# A minibinder for a head-to-tail adaptor

The target is the head-to-tail adaptor from Ectothiorhodospiraceae.

Target sequence: MITSKRNVSAYDGLPLDGGNRKIPNGPLFEPERVLRLVRDEALTVWARGAIEDAAKWEMDIPALCQLVGKAVMQGRYIGSEWCVQKPNGPWAASDAYKVTISEWNPCARRELDVTWYVKFSIAQTGSVLLSVSNHPEGC

Starting binder sequence: SRERERRVARRIEILTELVVRRILARRALYGAGGADDEEEIRRDTIEDLEFLARIARPFLAELQ

Folding the sequences together gives this model.
Amino acid sequence: MITSKRNVSAYDGLPLDGGNRKIPNGPLFEPERVLRLVRDEALTVWARGAIEDAAKWEMDIPALCQLVGKAVMQGRYIGSEWCVQKPNGPWAASDAYKVTISEWNPCARRELDVTWYVKFSIAQTGSVLLSVSNHPEGC
Amino acid sequence: SRERERRVARRIEILTELVVRRILARRALYGAGGADDEEEIRRDTIEDLEFLARIARPFLAELQ
Repeated sequence: MITSKRNVSAYDGLPLDGGNRKIPNGPLFEPERVLRLVRDEALTVWARGAIEDAAKWEMDIPALCQLVGKAVMQGRYIGSEWCVQKPNGPWAASDAYKVTISEWNPCARRELDVTWYVKFSIAQTGSVLLSVSNHPEGC
Repeated sequence: SRERERRVARRIEILTELVVRRILARRALYGAGGADDEEEIRRDTIEDLEFLARIARPFLAELQ
């Protein structure tokens, strides 16, 4: 059974066969557009890795939206690339950010800075964020 | 402990909700699918449920 590549994101194109998945000249999605979707909590946890991240770090939709919002407002864009939802696709063109958030750490019993790696796309309909990855750096 | 049980339950609830919502929203997220996509949707749904079970198993093991 052979499946063709399918792009489900609001950025035209497809990843190159066997090639570089990086996408130049990002960010692909304007921060203001992302923030409107964040405000509406229009987010689905799309990639399998993002589902695992959400369960591990106990993040529901409002928490994920807040993280994405902080990433585009306060974070640093670090690149764009084609990502898969699961083995054999489908694919989405995604933007990646790092954002440092001060979080209370129960083990240290104080506020500590945690840098989050956040990656997302926008569905081809334009109506919802596709969450791809959300985890502390080094995790 | 009771804290461990609450954490495991929370993680499973989040995981289950997110997977189910993704399954229910698939067509709305990507635009209209044709009728010839019904088998792919069924297969994709089964794979997501199998993935849910695979991830949840270690969490359930923590309860013992």

All structures and binding effects described here are computed predictions, not experimental measurements.

## 1. Tyr30→Ile + Phe51→Lys

In the binder's first helix, Tyr30 rests against target Val8; in its second, Phe51 covers target Arg48, Ile51 and Glu52. The double mutant ranks higher and becomes the running best. Ile30 only grazes target Arg6, while Lys51 hydrogen-bonds to the backbone of target Arg48 despite their like charges. Binder Arg22 gains a hydrogen bond to the backbone of target Val45, which may help, but neither mutation can be credited alone.

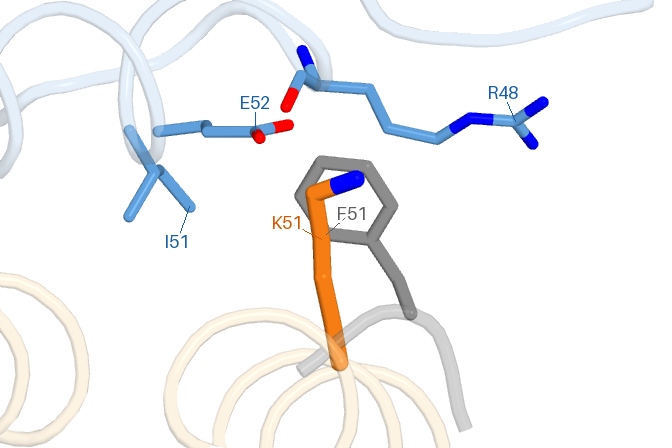
Phe51→Lys, with the old side chain gray, the new one orange, and target Arg48, Ile51 and Glu52 blue. Here and below, any dashes link polar atoms that lie close in one sampled model; the text follows the consensus of the predictions, so the two can differ.

## 2. Ile14→Asn + Ile55→Arg

Binder Ile14 lies against target Glu58, Met59 and Asp60, and Ile55 against target Glu52. The ranking hardly changes, so the running best stands. Asn14 hydrogen-bonds to the backbone of target Met59, and Arg55 pairs with Glu52. These polar gains may merely offset lost packing.

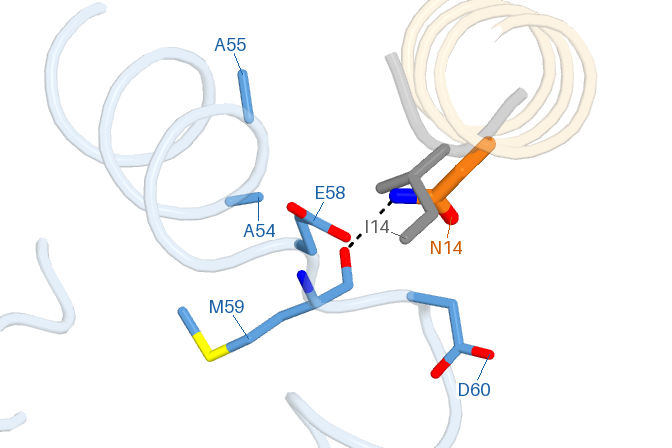
Ile14→Asn beside target Glu58, Met59 and Asp60.

## 3. Glu40→Lys + Asp44→Lys

These second-helix acids form salt bridges with target Arg6 and Lys86, respectively. The variant is predicted to bind far worse, and the model cannot place it reliably. Charge reversal probably turns attraction into repulsion.

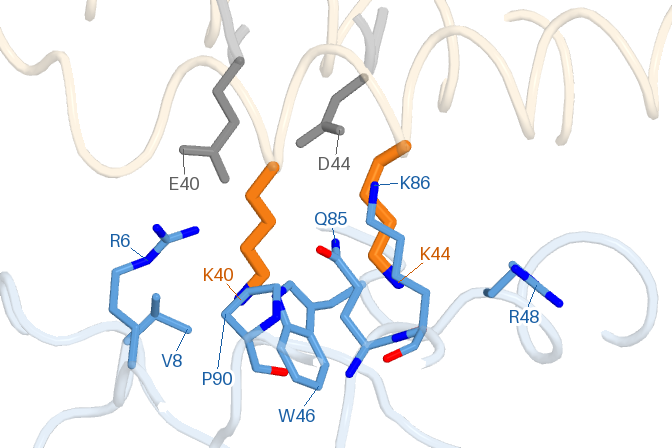
Glu40→Lys + Asp44→Lys laid onto the earlier pose, near target Arg6 and Lys86.

## 4. Glu17→Val + Ile55→Tyr

Binder Glu17 brushes target Asp60 and Ile61, while Ile55 meets target Glu52. The predicted effect is strongly negative. Val17 makes no lasting contact, Tyr55 still meets Glu52, and binder Arg10 stops packing against target Glu58. These modest changes do not explain the drop.

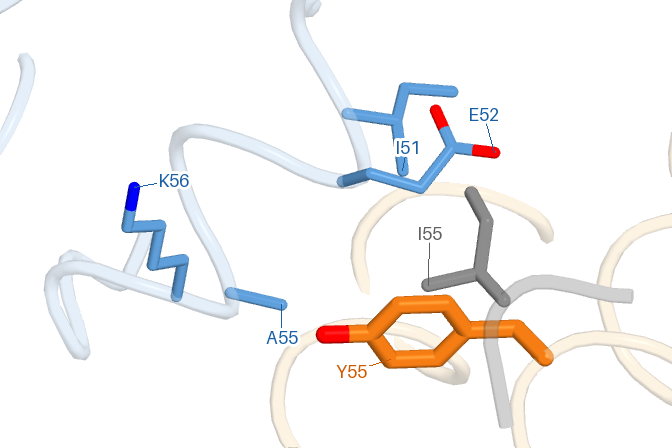
Ile55→Tyr beside target Ile51, Glu52, Ala55 and Lys56.

## 5. Arg22→Phe + Glu40→Asp

Binder Arg22 hydrogen-bonds to the target backbone at Val45 and Trp46, and Glu40 pairs with target Arg6. This variant scores far below the running best. Phe22 lies against target Trp46 and Ile51 but cannot replace those hydrogen bonds. The shorter Asp40 loses Arg6, and binder Asp44 loses its salt bridge to target Lys86. Together, these polar losses may account for the result.

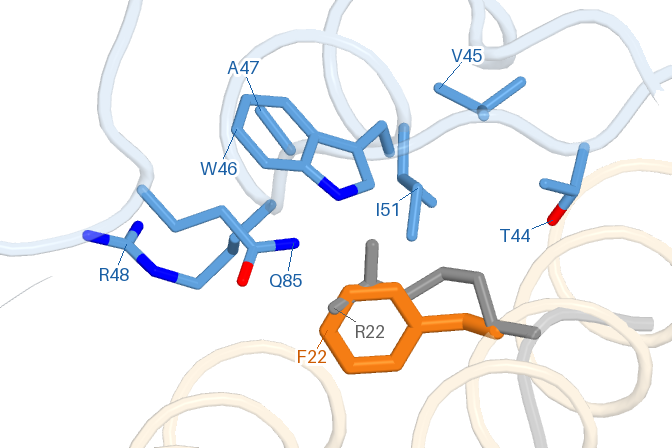
Arg22→Phe near target Val45, Trp46 and Ile51.

## 6. Arg22→Leu + Lys51→Phe

Both outgoing residues hydrogen-bond to the target backbone, Arg22 at Val45 and Trp46, and Lys51 at Arg48. The new design is predicted to bind better and is carried forward. Leu22 settles against target Thr44 and Trp46, the restored Phe51 covers target Arg48 and Ile51, and binder Asp37 and Asp48 gain salt bridges to target Arg6 and Arg48, respectively. Shedding positive charge plausibly suits this basic region.

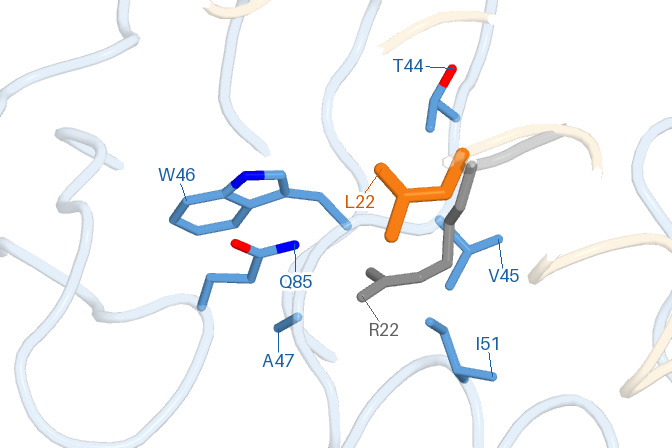
Arg22→Leu near target Thr44, Val45 and Trp46.

## 7. Leu18→Phe

Leu18, midway along the binder's first helix, occupies a hydrophobic patch formed by target Val45, Ile51 and Ile61. The mutant ranks far lower. Phe18 additionally reaches target Ala54 and Leu64, but binder Arg11 loses its hydrogen bond to target Lys56, and Asp37 its bridge to target Arg6. The ring may fit only by disturbing other interactions.

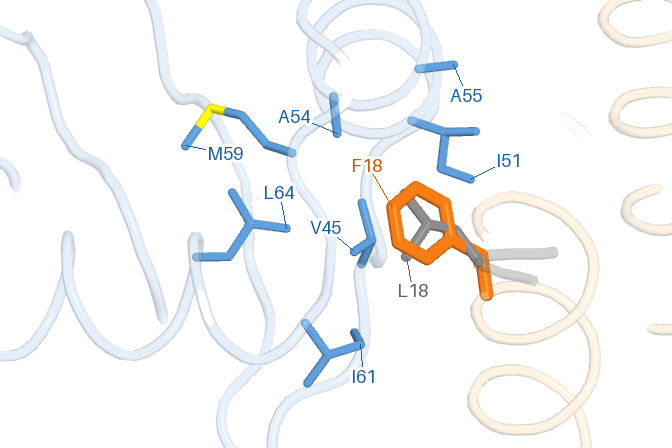
Leu18→Phe among target Val45, Ile51, Ala54, Ile61 and Leu64.

## 8. Arg11→Thr + Ala25→Leu

Binder Arg11 engages target Ala55, the Lys56 backbone and the Glu58 carboxylate; binder Ala25 skims target Thr44. By the model, the variant is much less likely to bind. Neither new residue holds a contact, and the binder shifts, losing packing at Leu18, Leu22 and Leu29. Either threonine's short reach or leucine's bulk could unseat the helix.

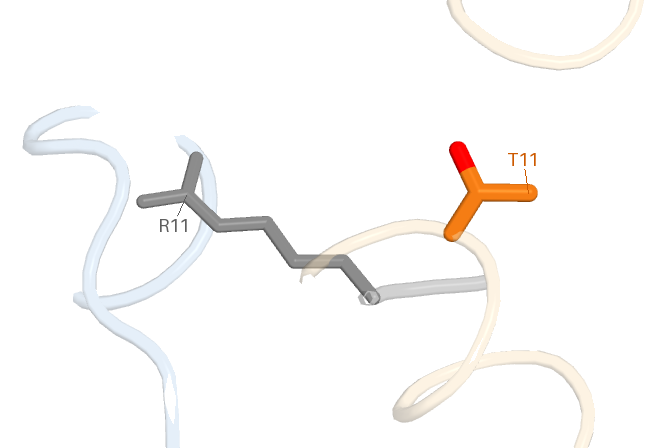
Arg11→Thr, with the old binder laid onto the new pose and no target residue near enough to draw.

## 9. Leu18→Lys + Phe59→Arg

Binder Leu18 sits on its hydrophobic patch, and Phe59 touches target Ala55. The pair scores far below the running best, with no dependable binding arrangement. Burying lysine's charge among nonpolar residues is a likely cost, although Arg59 may contribute.

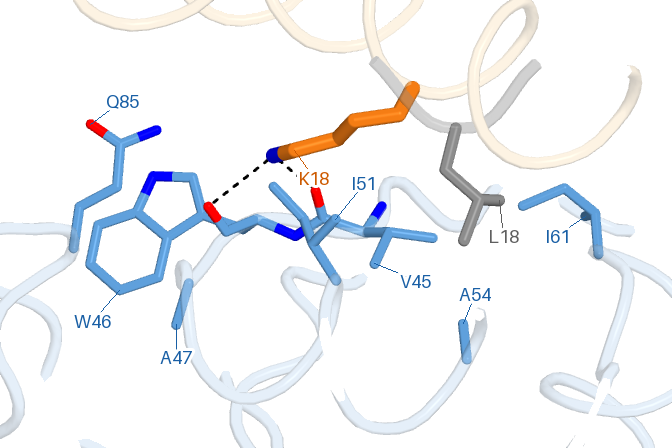
Leu18→Lys near target Val45, Ile51 and Ile61.

## 10. Arg26→Trp + Ala28→Ile

Late in the first helix, Arg26 and Ala28 lightly touch target Gln85 and Thr125, respectively. Predicted binding is far worse. Both replacements remain marginal to the interface, while binder Arg21 loses its hydrogen bonds to the target backbone at Glu41 and Leu43. The harm may therefore be indirect.

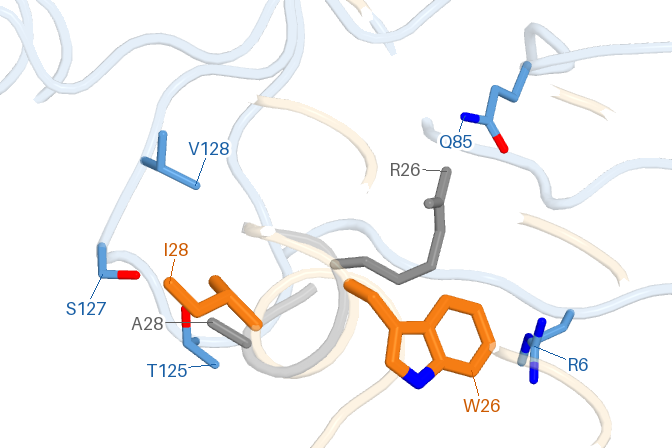
Arg26→Trp + Ala28→Ile near target Arg6, Gln85, Thr125 and Ser127.

## 11. Ile14→Ala

Binder Ile14 now nestles against target Ala55, Glu58 and Met59. Shortening it has a large negative predicted effect. Ala14 keeps no steady contact, and binder Arg10, Arg11 and Leu22 also lose interactions. A side chain long enough to reach the target seems to help seat the whole helix.

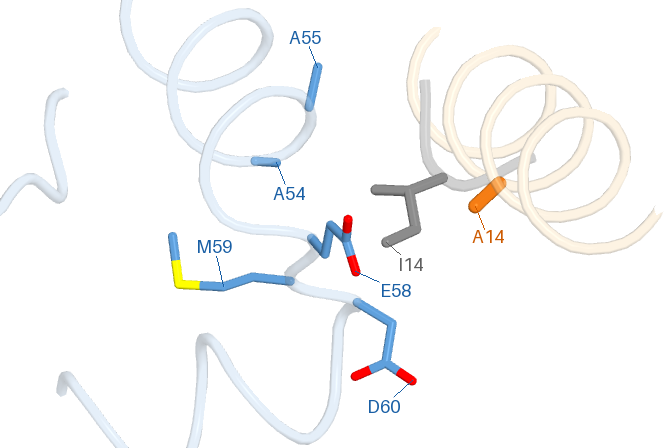
Ile14→Ala beside target Ala55, Glu58 and Met59.

## 12. Pro58→Gly

Pro58, in the binder's second helix, has no persistent contact with the target. The mutant ranks higher and takes over as the running best. Gly58 makes no steady contact either, and binder Arg11 loses its salt bridge to target Glu58. Contacts do not explain the gain; removing proline might relieve helical strain.

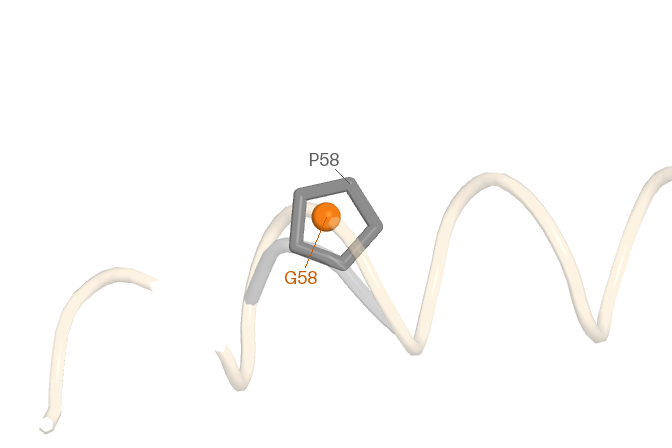
Pro58→Gly, with no target residue close enough to show.

## 13. Arg7→Leu + Arg54→Lys

Binder Arg7 grazes target Glu58, while Arg54 sits near the like charge of target Arg48. The model finds this variant much less likely to bind and gives it no reliable position. Those peripheral contacts offer little explanation for so large a loss.

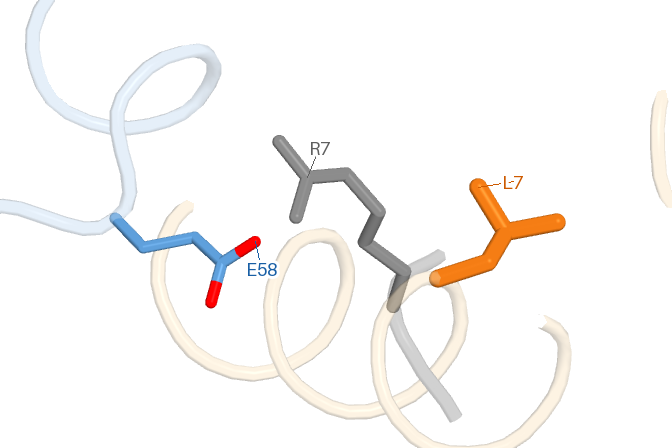
Arg7→Leu laid onto the earlier pose, beside target Glu58.

## 14. Leu29→Val + Glu40→Asp

Binder Leu29 contacts target Leu130, and Glu40 bridges to target Arg6. The variant scores about level with the running best and is not kept. Val29 meets target Val8, Ala123 and Leu130, perhaps compensating for the salt bridge that Asp40 loses. Tolerance of Asp40 here hints that Phe22 is the greater liability in step 5, though the backgrounds differ.

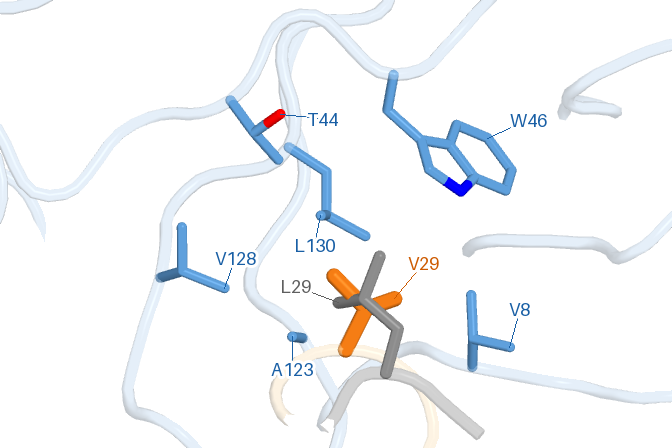
Leu29→Val among target Val8, Ala123 and Leu130.

## 15. Glu47→Leu + Phe51→Trp

Binder Glu47 forms salt bridges with target Arg48 and Lys86, and Phe51 lies over target Arg48 and Ile51. The design ranks far lower, and its placement is uncertain. The missing carboxylate, the larger ring or both could be responsible.

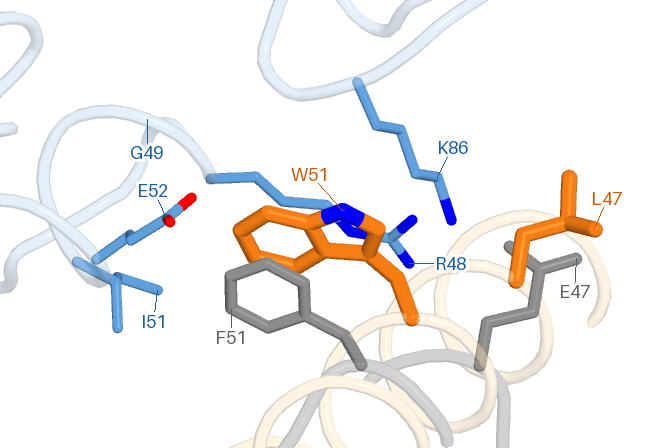
Glu47→Leu + Phe51→Trp laid onto the earlier pose, near target Arg48, Ile51 and Lys86.

## 16. Ala25→Asn + Ala28→Val

These first-helix alanines just reach target Thr44 and Thr125, respectively. Predicted binding is essentially unchanged, and the running best stays. Asn25 hydrogen-bonds to Thr44, and Val28 makes a backbone hydrogen bond to Thr125, but binder Glu47 loses its bridge to target Arg48, possibly cancelling any gain.

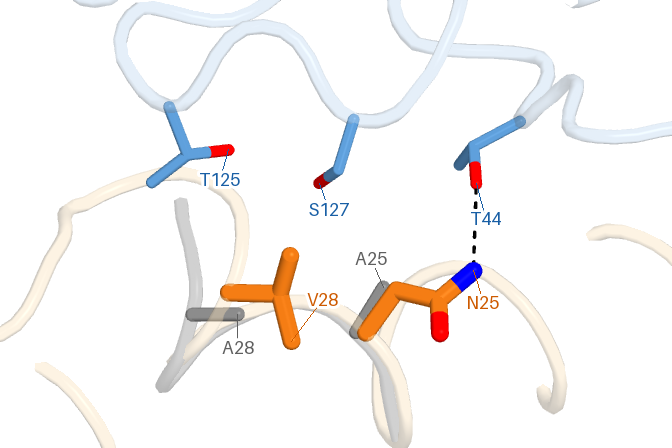
Ala25→Asn + Ala28→Val beside target Thr44, Thr125 and Ser127.

## What this target wants from a binder

The best design overall comes from step 12. It carries Arg22→Leu + Tyr30→Ile + Pro58→Gly, ranks far higher than the start and has a confidently predicted interface.

Final binder sequence: SRERERRVARRIEILTELVVRLILARRALIGAGGADDEEEIRRDTIEDLEFLARIARGFLAELQ

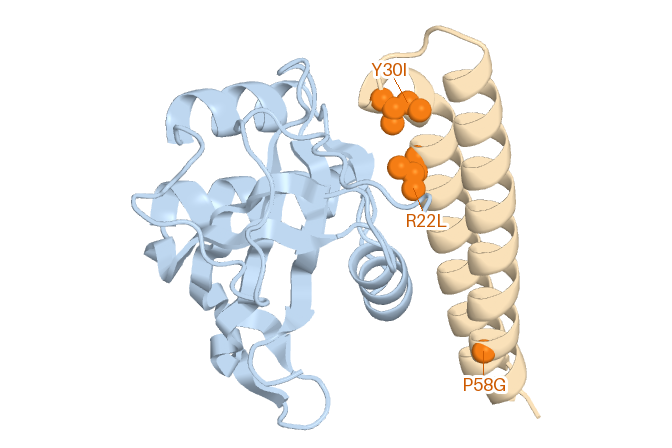
The final complex, with the target pale blue, the binder pale orange and the side chains changed from the start as orange spheres.

Along the binder's first helix, the predictions favor medium-sized aliphatic side chains: Ile14 against target Ala55, Glu58 and Met59, Leu18 against target Val45 and Ile61, and Leu22 against target Thr44 and Trp46. Arginines flank this strip, with Arg10 pairing with target Asp60, and binder Arg11 and Arg21 hydrogen-bonding to the target backbone.

On the second helix, they favor acids at positions 40, 44, 47 and 48, facing target Arg6, Lys86 and Arg48. Binder Phe51, Ile55 and Phe59 supply nonpolar packing, and glycine is preferred to proline at 58.

Single mutations argue against alanine at binder position 14 and phenylalanine at 18. Paired mutations caution, less specifically, against charge at 18, shortening Arg11, and making the second helix's acids basic or nonpolar. Extra contacts alone do not ensure better predicted binding, especially when established ones are lost.